Client: The target is the XisI protein from Oscillatoriales, possibly just one domain of it.

Target sequence: MERINYSQLIQKIITEHSVNDGKNNTEIQLIFDTKRHHYQVLNIGWKEQKRIYGVIIHVDLRDNKIWIQRDGTEIGIANQLITAGVPKKRYCLRISCPL

My starting antibody Fv: VH: EVQLVESGGGLVQPGGSLRLSCAASGFTSGESWTHWVRQAPGKGLEWVARIDLENGDDNYADSVKGRFTISADTSKNTAYLQMNSLRAEDTAVYYCARIDPSDTATRKQYWGQGTLVTVSS VL: DIQMTQSPSSLSASVGDRVTITCRASQDIKSFLAWYQQKPGKAPKLLIYSAKLLLSGVPSRFSGSGSGTDFTLTISSLQPEDFATYYCQQLGRTPKTFGQGTKVEIK

Folding the sequences together gives this model.
Amino acid sequence: MERINYSQLIQKIITEHSVNDGKNNTEIQLIFDTKRHHYQVLNIGWKEQKRIYGVIIHVDLRDNKIWIQRDGTEIGIANQLITAGVPKKRYCLRISCPL
Amino acid sequence: EVQLVESGGGLVQPGGSLRLSCAASGFTSGESWTHWVRQAPGKGLEWVARIDLENGDDNYADSVKGRFTISADTSKNTAYLQMNSLRAEDTAVYYCARIDPSDTATRKQYWGQGTLVTVSS
Amino acid sequence: DIQMTQSPSSLSASVGDRVTITCRASQDIKSFLAWYQQKPGKAPKLLIYSAKLLLSGVPSRFSGSGSGTDFTLTISSLQPEDFATYYCQQLGRTPKTFGQGTKVEIK
Repeated sequence: MERINYSQLIQKIITEHSVNDGKNNTEIQLIFDTKRHHYQVLNIGWKEQKRIYGVIIHVDLRDNKIWIQRDGTEIGIANQLITAGVPKKRYCLRISCPL
Repeated sequence: EVQLVESGGGLVQPGGSLRLSCAASGFTSGESWTHWVRQAPGKGLEWVARIDLENGDDNYADSVKGRFTISADTSKNTAYLQMNSLRAEDTAVYYCARIDPSDTATRKQYWGQGTLVTVSS
Repeated sequence: DIQMTQSPSSLSASVGDRVTITCRASQDIKSFLAWYQQKPGKAPKLLIYSAKLLLSGVPSRFSGSGSGTDFTLTISSLQPEDFATYYCQQLGRTPKTFGQGTKVEIK
């Protein structure tokens, strides 16, 4: 039986966006709550005197649906879900779907 | 309808400065990247810089790092490219482009018409 | 930095021909690749994103394939309006480098 494990898929997709190139005084942090299904990528650090602190990606898995709360990627998390075979009804953007 | 309009190009001497503007209209979200891409006459596309409109995180091509600064004023829905210490090789048409993640089903990119920067003595 | 190498630099083809353009990344970029069409005096136009996903409104004769380091843009039956320069761009890491372009001339 082939079924998409959404938790594992989300972790894989998000990890693909977490490559640290080593050129900045910043760090990519992966924050995975696999029990409550909250998945985040943060960029944290300093560019000289400028504080860098922000969520790049925030995805929740809730009610058997993937909620894209924040998508700071150029490729698009939803597009990666489409490529992985996730049906359109199984994900939504925060703006497009009321909570 | 989403539109991007660049302005601020012109003729400048080597070592001079210019500020380009990229005015956006019709965007409903600050969850996007604004990019600057340039094209020297008769040459290919070169990525220059990007800024995350939500948190201000910015990145630059090595060829412009230290000389160019990208910024945004979200209250005016406008991104800027401050270009200092200009060189002849910076001569190009400069495009701004914006990706709106809220339109991920089509993954639309919006491009301006370009603004010409000529660096010549 | 990730280098993007396109091949060929230019080509001439007849209407109806199948045209293949390749793009090679110097490092693994997974599927984080876009294809653009640019006509003289115009801004680039996105055709394909995530290596394979055709943008809405782009003719179905355009297709993309590949992952990792080797990618291909195919035009299955070249039309007169397909005269343009085509670029790949990697979107996996900064700088978001472009290939050098492929000019397609119609004969």

Where does it sit?

Consultant: Mainly over the target's stretch from R70 to Q80, including the loop that carries E74 and I75. The heavy chain also reaches target K47 and L93, and the light chain E16, H17 and V19. Numbering is sequential along each chain. All structures and effects here are model predictions, untested by experiment.

Client: What does heavy E31->R do, in CDR-H1?

Consultant: That mutant is expected to be a weaker binder. The glutamate lies against target R70 and forms a salt bridge with target R94. Arginine loses the bridge and brings its own positive charge near R70, which probably repels it.

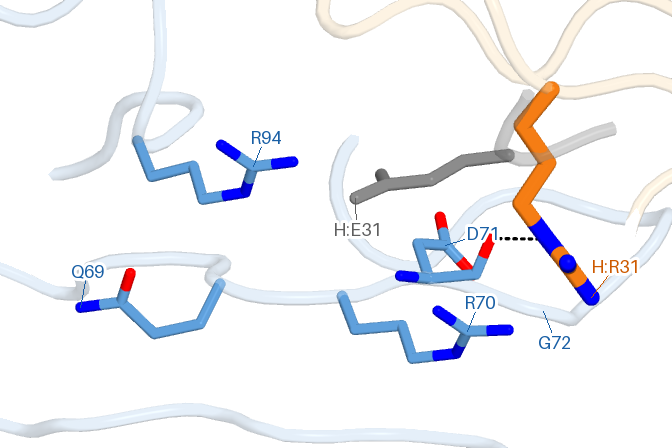
Heavy E31->R near target R70 and R94, with the old side chain gray, the new one orange and target residues blue. Each close-up shows one of several predicted models, with close polar atoms joined by dashes; a bond that most other predictions lack is treated as absent in the text.

Client: And light L91->Q, in CDR-L3?

Consultant: A weaker binder is predicted. Leucine rests against target E74 and I75, while glutamine keeps only I75. A polar amide is likely a poorer partner for that hydrophobic side chain.

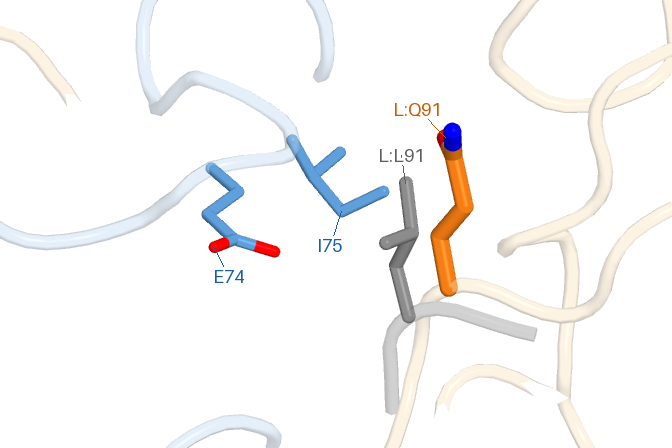
Light L91->Q beside target E74 and I75.

Client: How about heavy W33->Y, in CDR-H1?

Consultant: It should bind about as well as the working design, still the starting one. Tryptophan covers target G72 and E74 and hydrogen-bonds to the G72 backbone. Tyrosine does the same and adds T73, so either ring seems to serve.

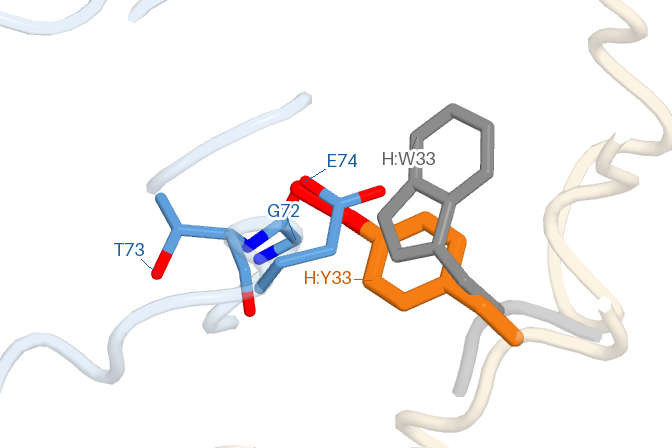
Heavy W33->Y with target G72, T73 and E74.

Client: What about heavy E54->G, in CDR-H2?

Consultant: Predicted binding hardly moves. The glutamate's salt bridge to target R70 disappears, and glycine only grazes that residue. That bridge looks dispensable, perhaps because other heavy-chain acids lie nearby.

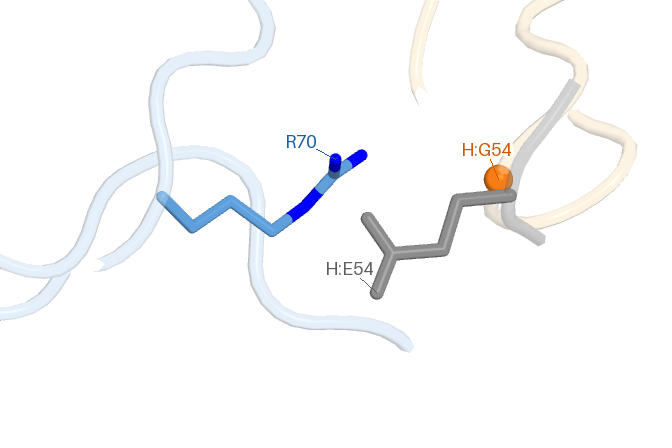
Heavy E54->G near target R70.

Client: Suppose we take light L91->S?

Consultant: Expect a much weaker binder. The leucine's contacts with target E74 and I75 have no counterpart to inspect, since this mutant cannot be placed reliably on the target. Together with glutamine, it suggests the position needs hydrophobic bulk.

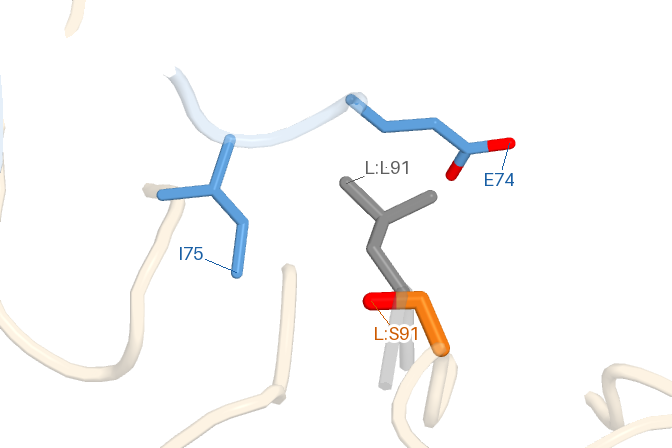
Light L91->S, shown with target E74 and I75.

Client: And heavy R107->K, in CDR-H3?

Consultant: It is expected to be a comparable binder. Arginine hydrogen-bonds to the backbone of target T73 and E74 and lies along E74 to G76. Lysine bonds to the D71 and T73 backbone instead. Either long, positive side chain can apparently satisfy the carbonyls here.

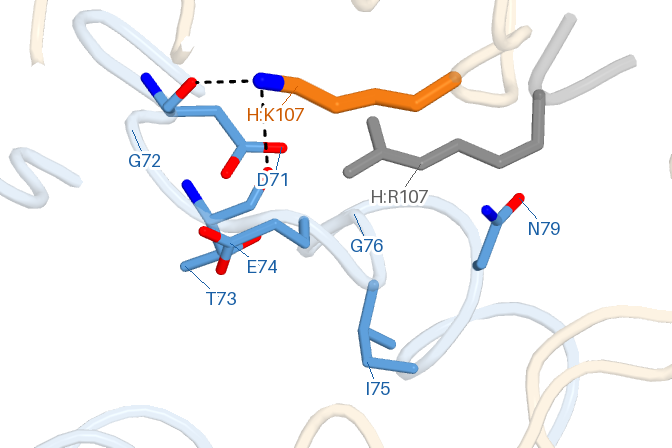
Heavy R107->K beside the target stretch from D71 to G76.

Client: What happens with light K30->F, in CDR-L1?

Consultant: This is expected to be a stronger binder, and it becomes the working design. Lysine leans on target E16 without forming a salt bridge, and phenylalanine leans on the same residue. The contacts alone don't explain the gain, though a ring may cover this surface better than a flexible, charged chain.

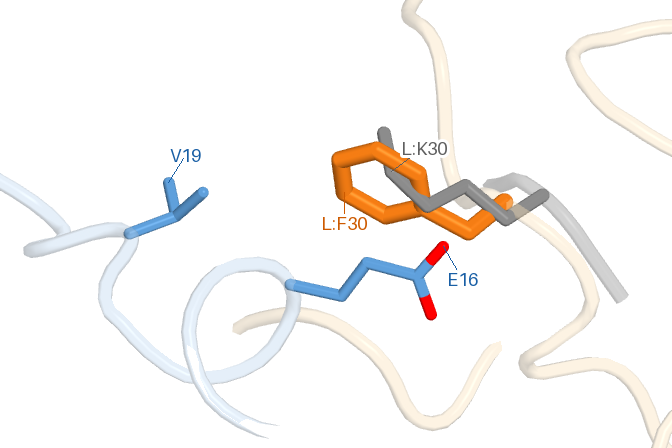
Light K30->F near target E16 and V19.

Client: On that background, light K96->Y, in CDR-L3?

Consultant: The prediction is a weaker binder. Lysine forms a salt bridge with target E74, whereas tyrosine merely rests against it. Heavy D57 also loses its bridge to target K47. E74 is closely surrounded by the antibody, so it probably needs its charge compensated.

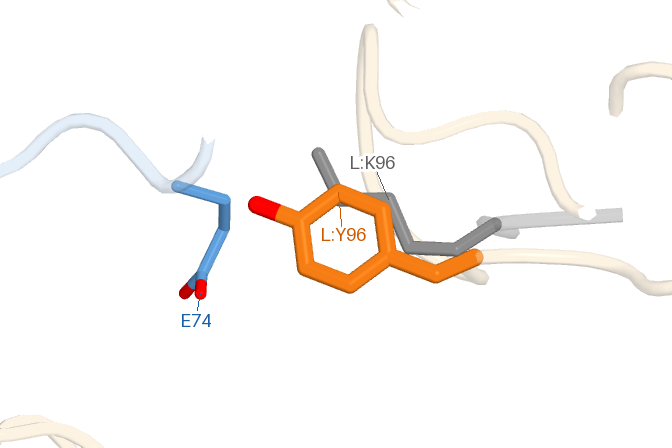
Light K96->Y beside target E74.

Client: How does heavy I99->R fare, in CDR-H3?

Consultant: About level with the working design, by prediction. Isoleucine's contact with target E74 gives way to hydrogen bonds with the D71 and T73 backbone. Neighboring contacts shift both ways, and the trade seems to even out.

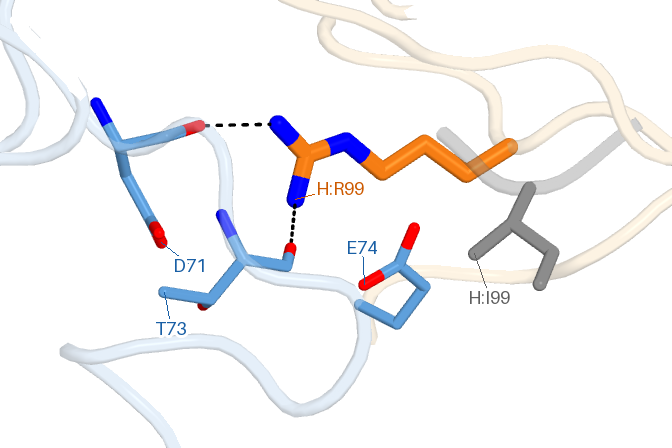
Heavy I99->R with target D71, T73 and E74.

Client: What about light F30->R?

Consultant: It is expected to be a weaker binder. Arginine touches target E16 as phenylalanine does, but forms no salt bridge, and light F32 loses its own E16 contact. Both positive residues trail the ring here, so a nearby acid evidently doesn't guarantee a useful charge pair.

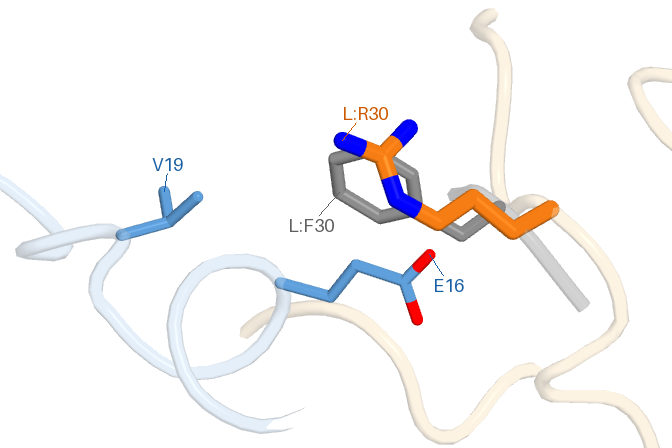
Light F30->R near target E16 and V19.

Client: And light Y49->D, in the framework?

Consultant: No real difference is predicted. In the working design, tyrosine hydrogen-bonds to the target E74 backbone and touches I75. Aspartate bonds to target N79 instead, as does light S50, which may make up for the loss.

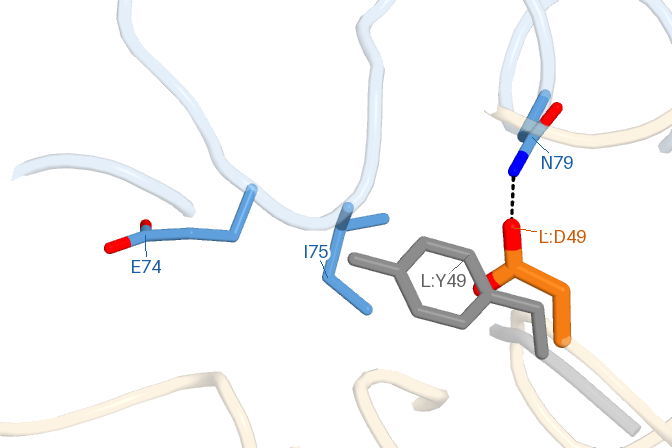
Light Y49->D with target E74, I75 and N79.

Client: What comes of heavy T104->D, in CDR-H3?

Consultant: A stronger binder is expected, so this change is carried forward. Threonine only brushes target N79 and I82, and aspartate only brushes K88, Y91 and L93. Attraction to K88 is plausible, but such faint contacts don't settle the reason.

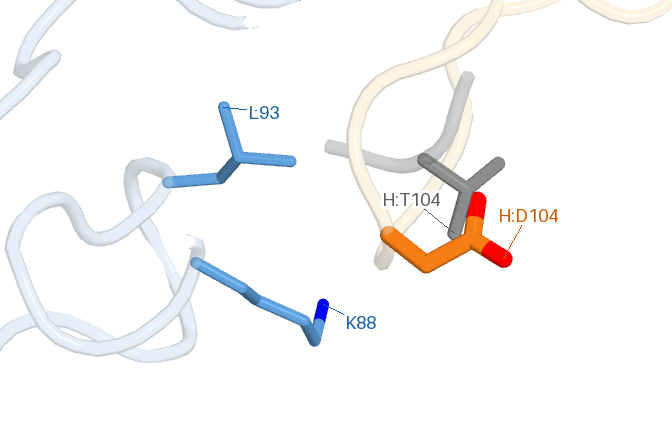
Heavy T104->D near target K88 and L93.

Client: Then its neighbor, heavy A105->G?

Consultant: That mutant is expected to be a stronger binder and becomes the working design. Alanine has a backbone hydrogen bond to target N79 and touches I82, while glycine makes only glancing contacts. However, heavy D104 now forms a salt bridge with target K88 and a backbone hydrogen bond to Y91. Glycine's flexibility probably lets the loop settle where the aspartate can engage.

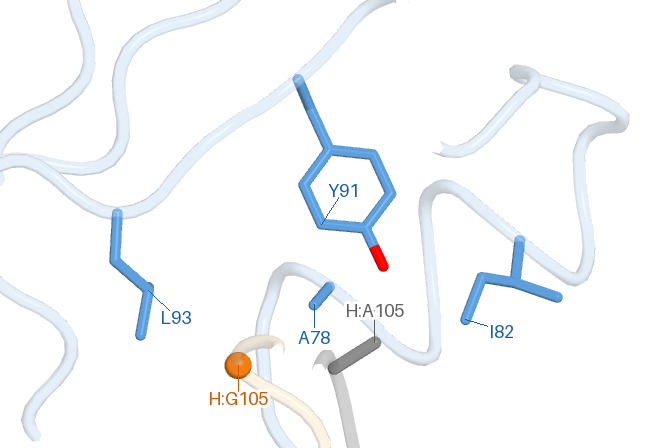
Heavy A105->G among target A78, I82, Y91 and L93.

Client: And heavy D103->A, in the same loop?

Consultant: Predicted binding stays much the same. Aspartate skims target L93, and alanine skims L93 and S96. Neither seems to contribute much.

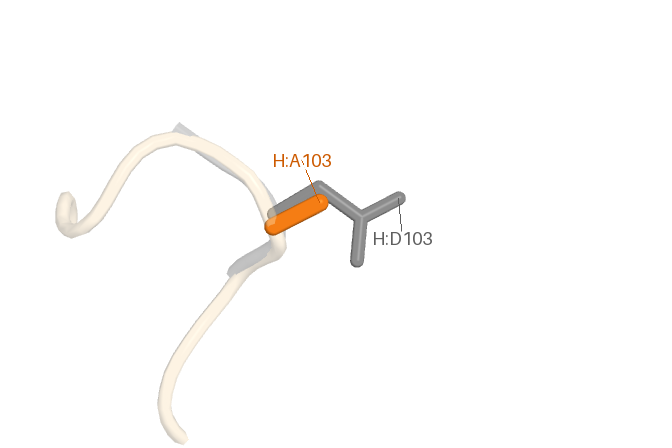
Heavy D103->A, with no target residue close enough to be drawn.

Client: What does heavy W33->K do?

Consultant: It comes out as a weaker binder in the predictions. Tryptophan now spans target G72, T73 and E74. Lysine loses T73 and makes no salt bridge with E74. Since tyrosine is tolerated, a broad aromatic face is probably what counts.

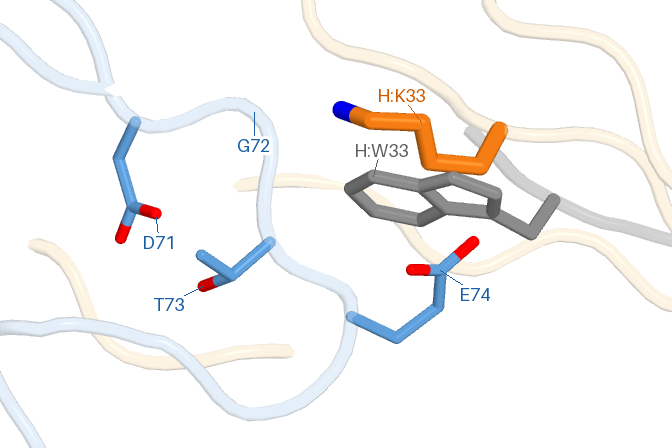
Heavy W33->K beside target D71, G72, T73 and E74.

Client: And light T94->D, in CDR-L3?

Consultant: It is expected to be a similar binder. Threonine makes slight contact with target D21. Aspartate puts a negative charge near target E74, with no evident cost, which the contacts don't explain.

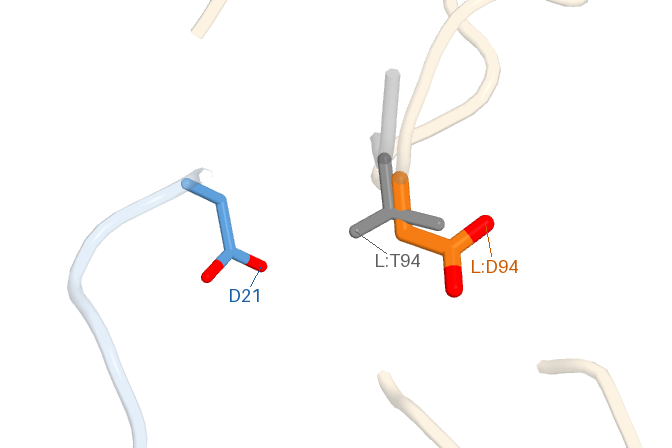
Light T94->D near target D21.

Client: Which design is best overall?

Consultant: The one combining light K30->F with heavy T104->D/A105->G. It is expected to be a much stronger binder than the start, and its interface is modelled with confidence.

Final sequences: VH: EVQLVESGGGLVQPGGSLRLSCAASGFTSGESWTHWVRQAPGKGLEWVARIDLENGDDNYADSVKGRFTISADTSKNTAYLQMNSLRAEDTAVYYCARIDPSDDGTRKQYWGQGTLVTVSS VL: DIQMTQSPSSLSASVGDRVTITCRASQDIFSFLAWYQQKPGKAPKLLIYSAKLLLSGVPSRFSGSGSGTDFTLTISSLQPEDFATYYCQQLGRTPKTFGQGTKVEIK

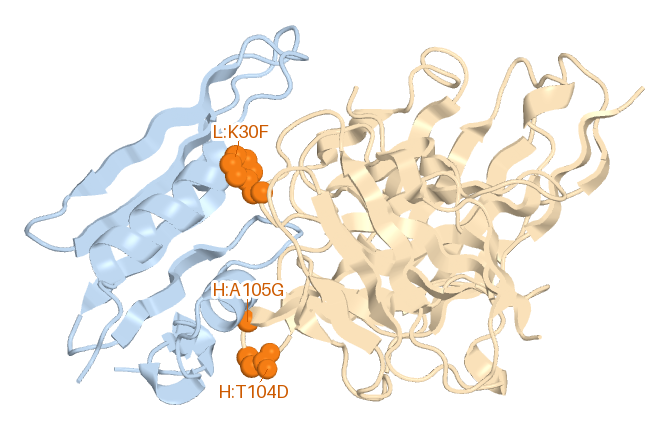
The whole final complex, with the target pale blue, the binder pale orange and side chains that differ from the start as orange spheres.

Client: So what does this target want from a binder?

Consultant: The predictions favor enclosing target E74 with positive partners, heavy R50 and light K96, plus an aromatic ring at heavy 33. Heavy 107 suits arginine or lysine, reaching the target backbone. Target I75 calls for hydrophobic bulk at light 91, and phenylalanine at light 30 suits the surface around E16 and V19.

Around the edge, they favor acids facing the target's positive residues: heavy E31 near R70, and heavy D104 at K88, with glycine beside it. Heavy D57 and D58 pair with target K47, though neither is varied here. Heavy 54, 99 and 103 and light 49 and 94 tolerate the replacements tried.

The changes to avoid, by prediction, are arginine at heavy 31, lysine at heavy 33, a positive residue at light 30, a polar one at light 91, especially serine, and giving up the charge at light 96.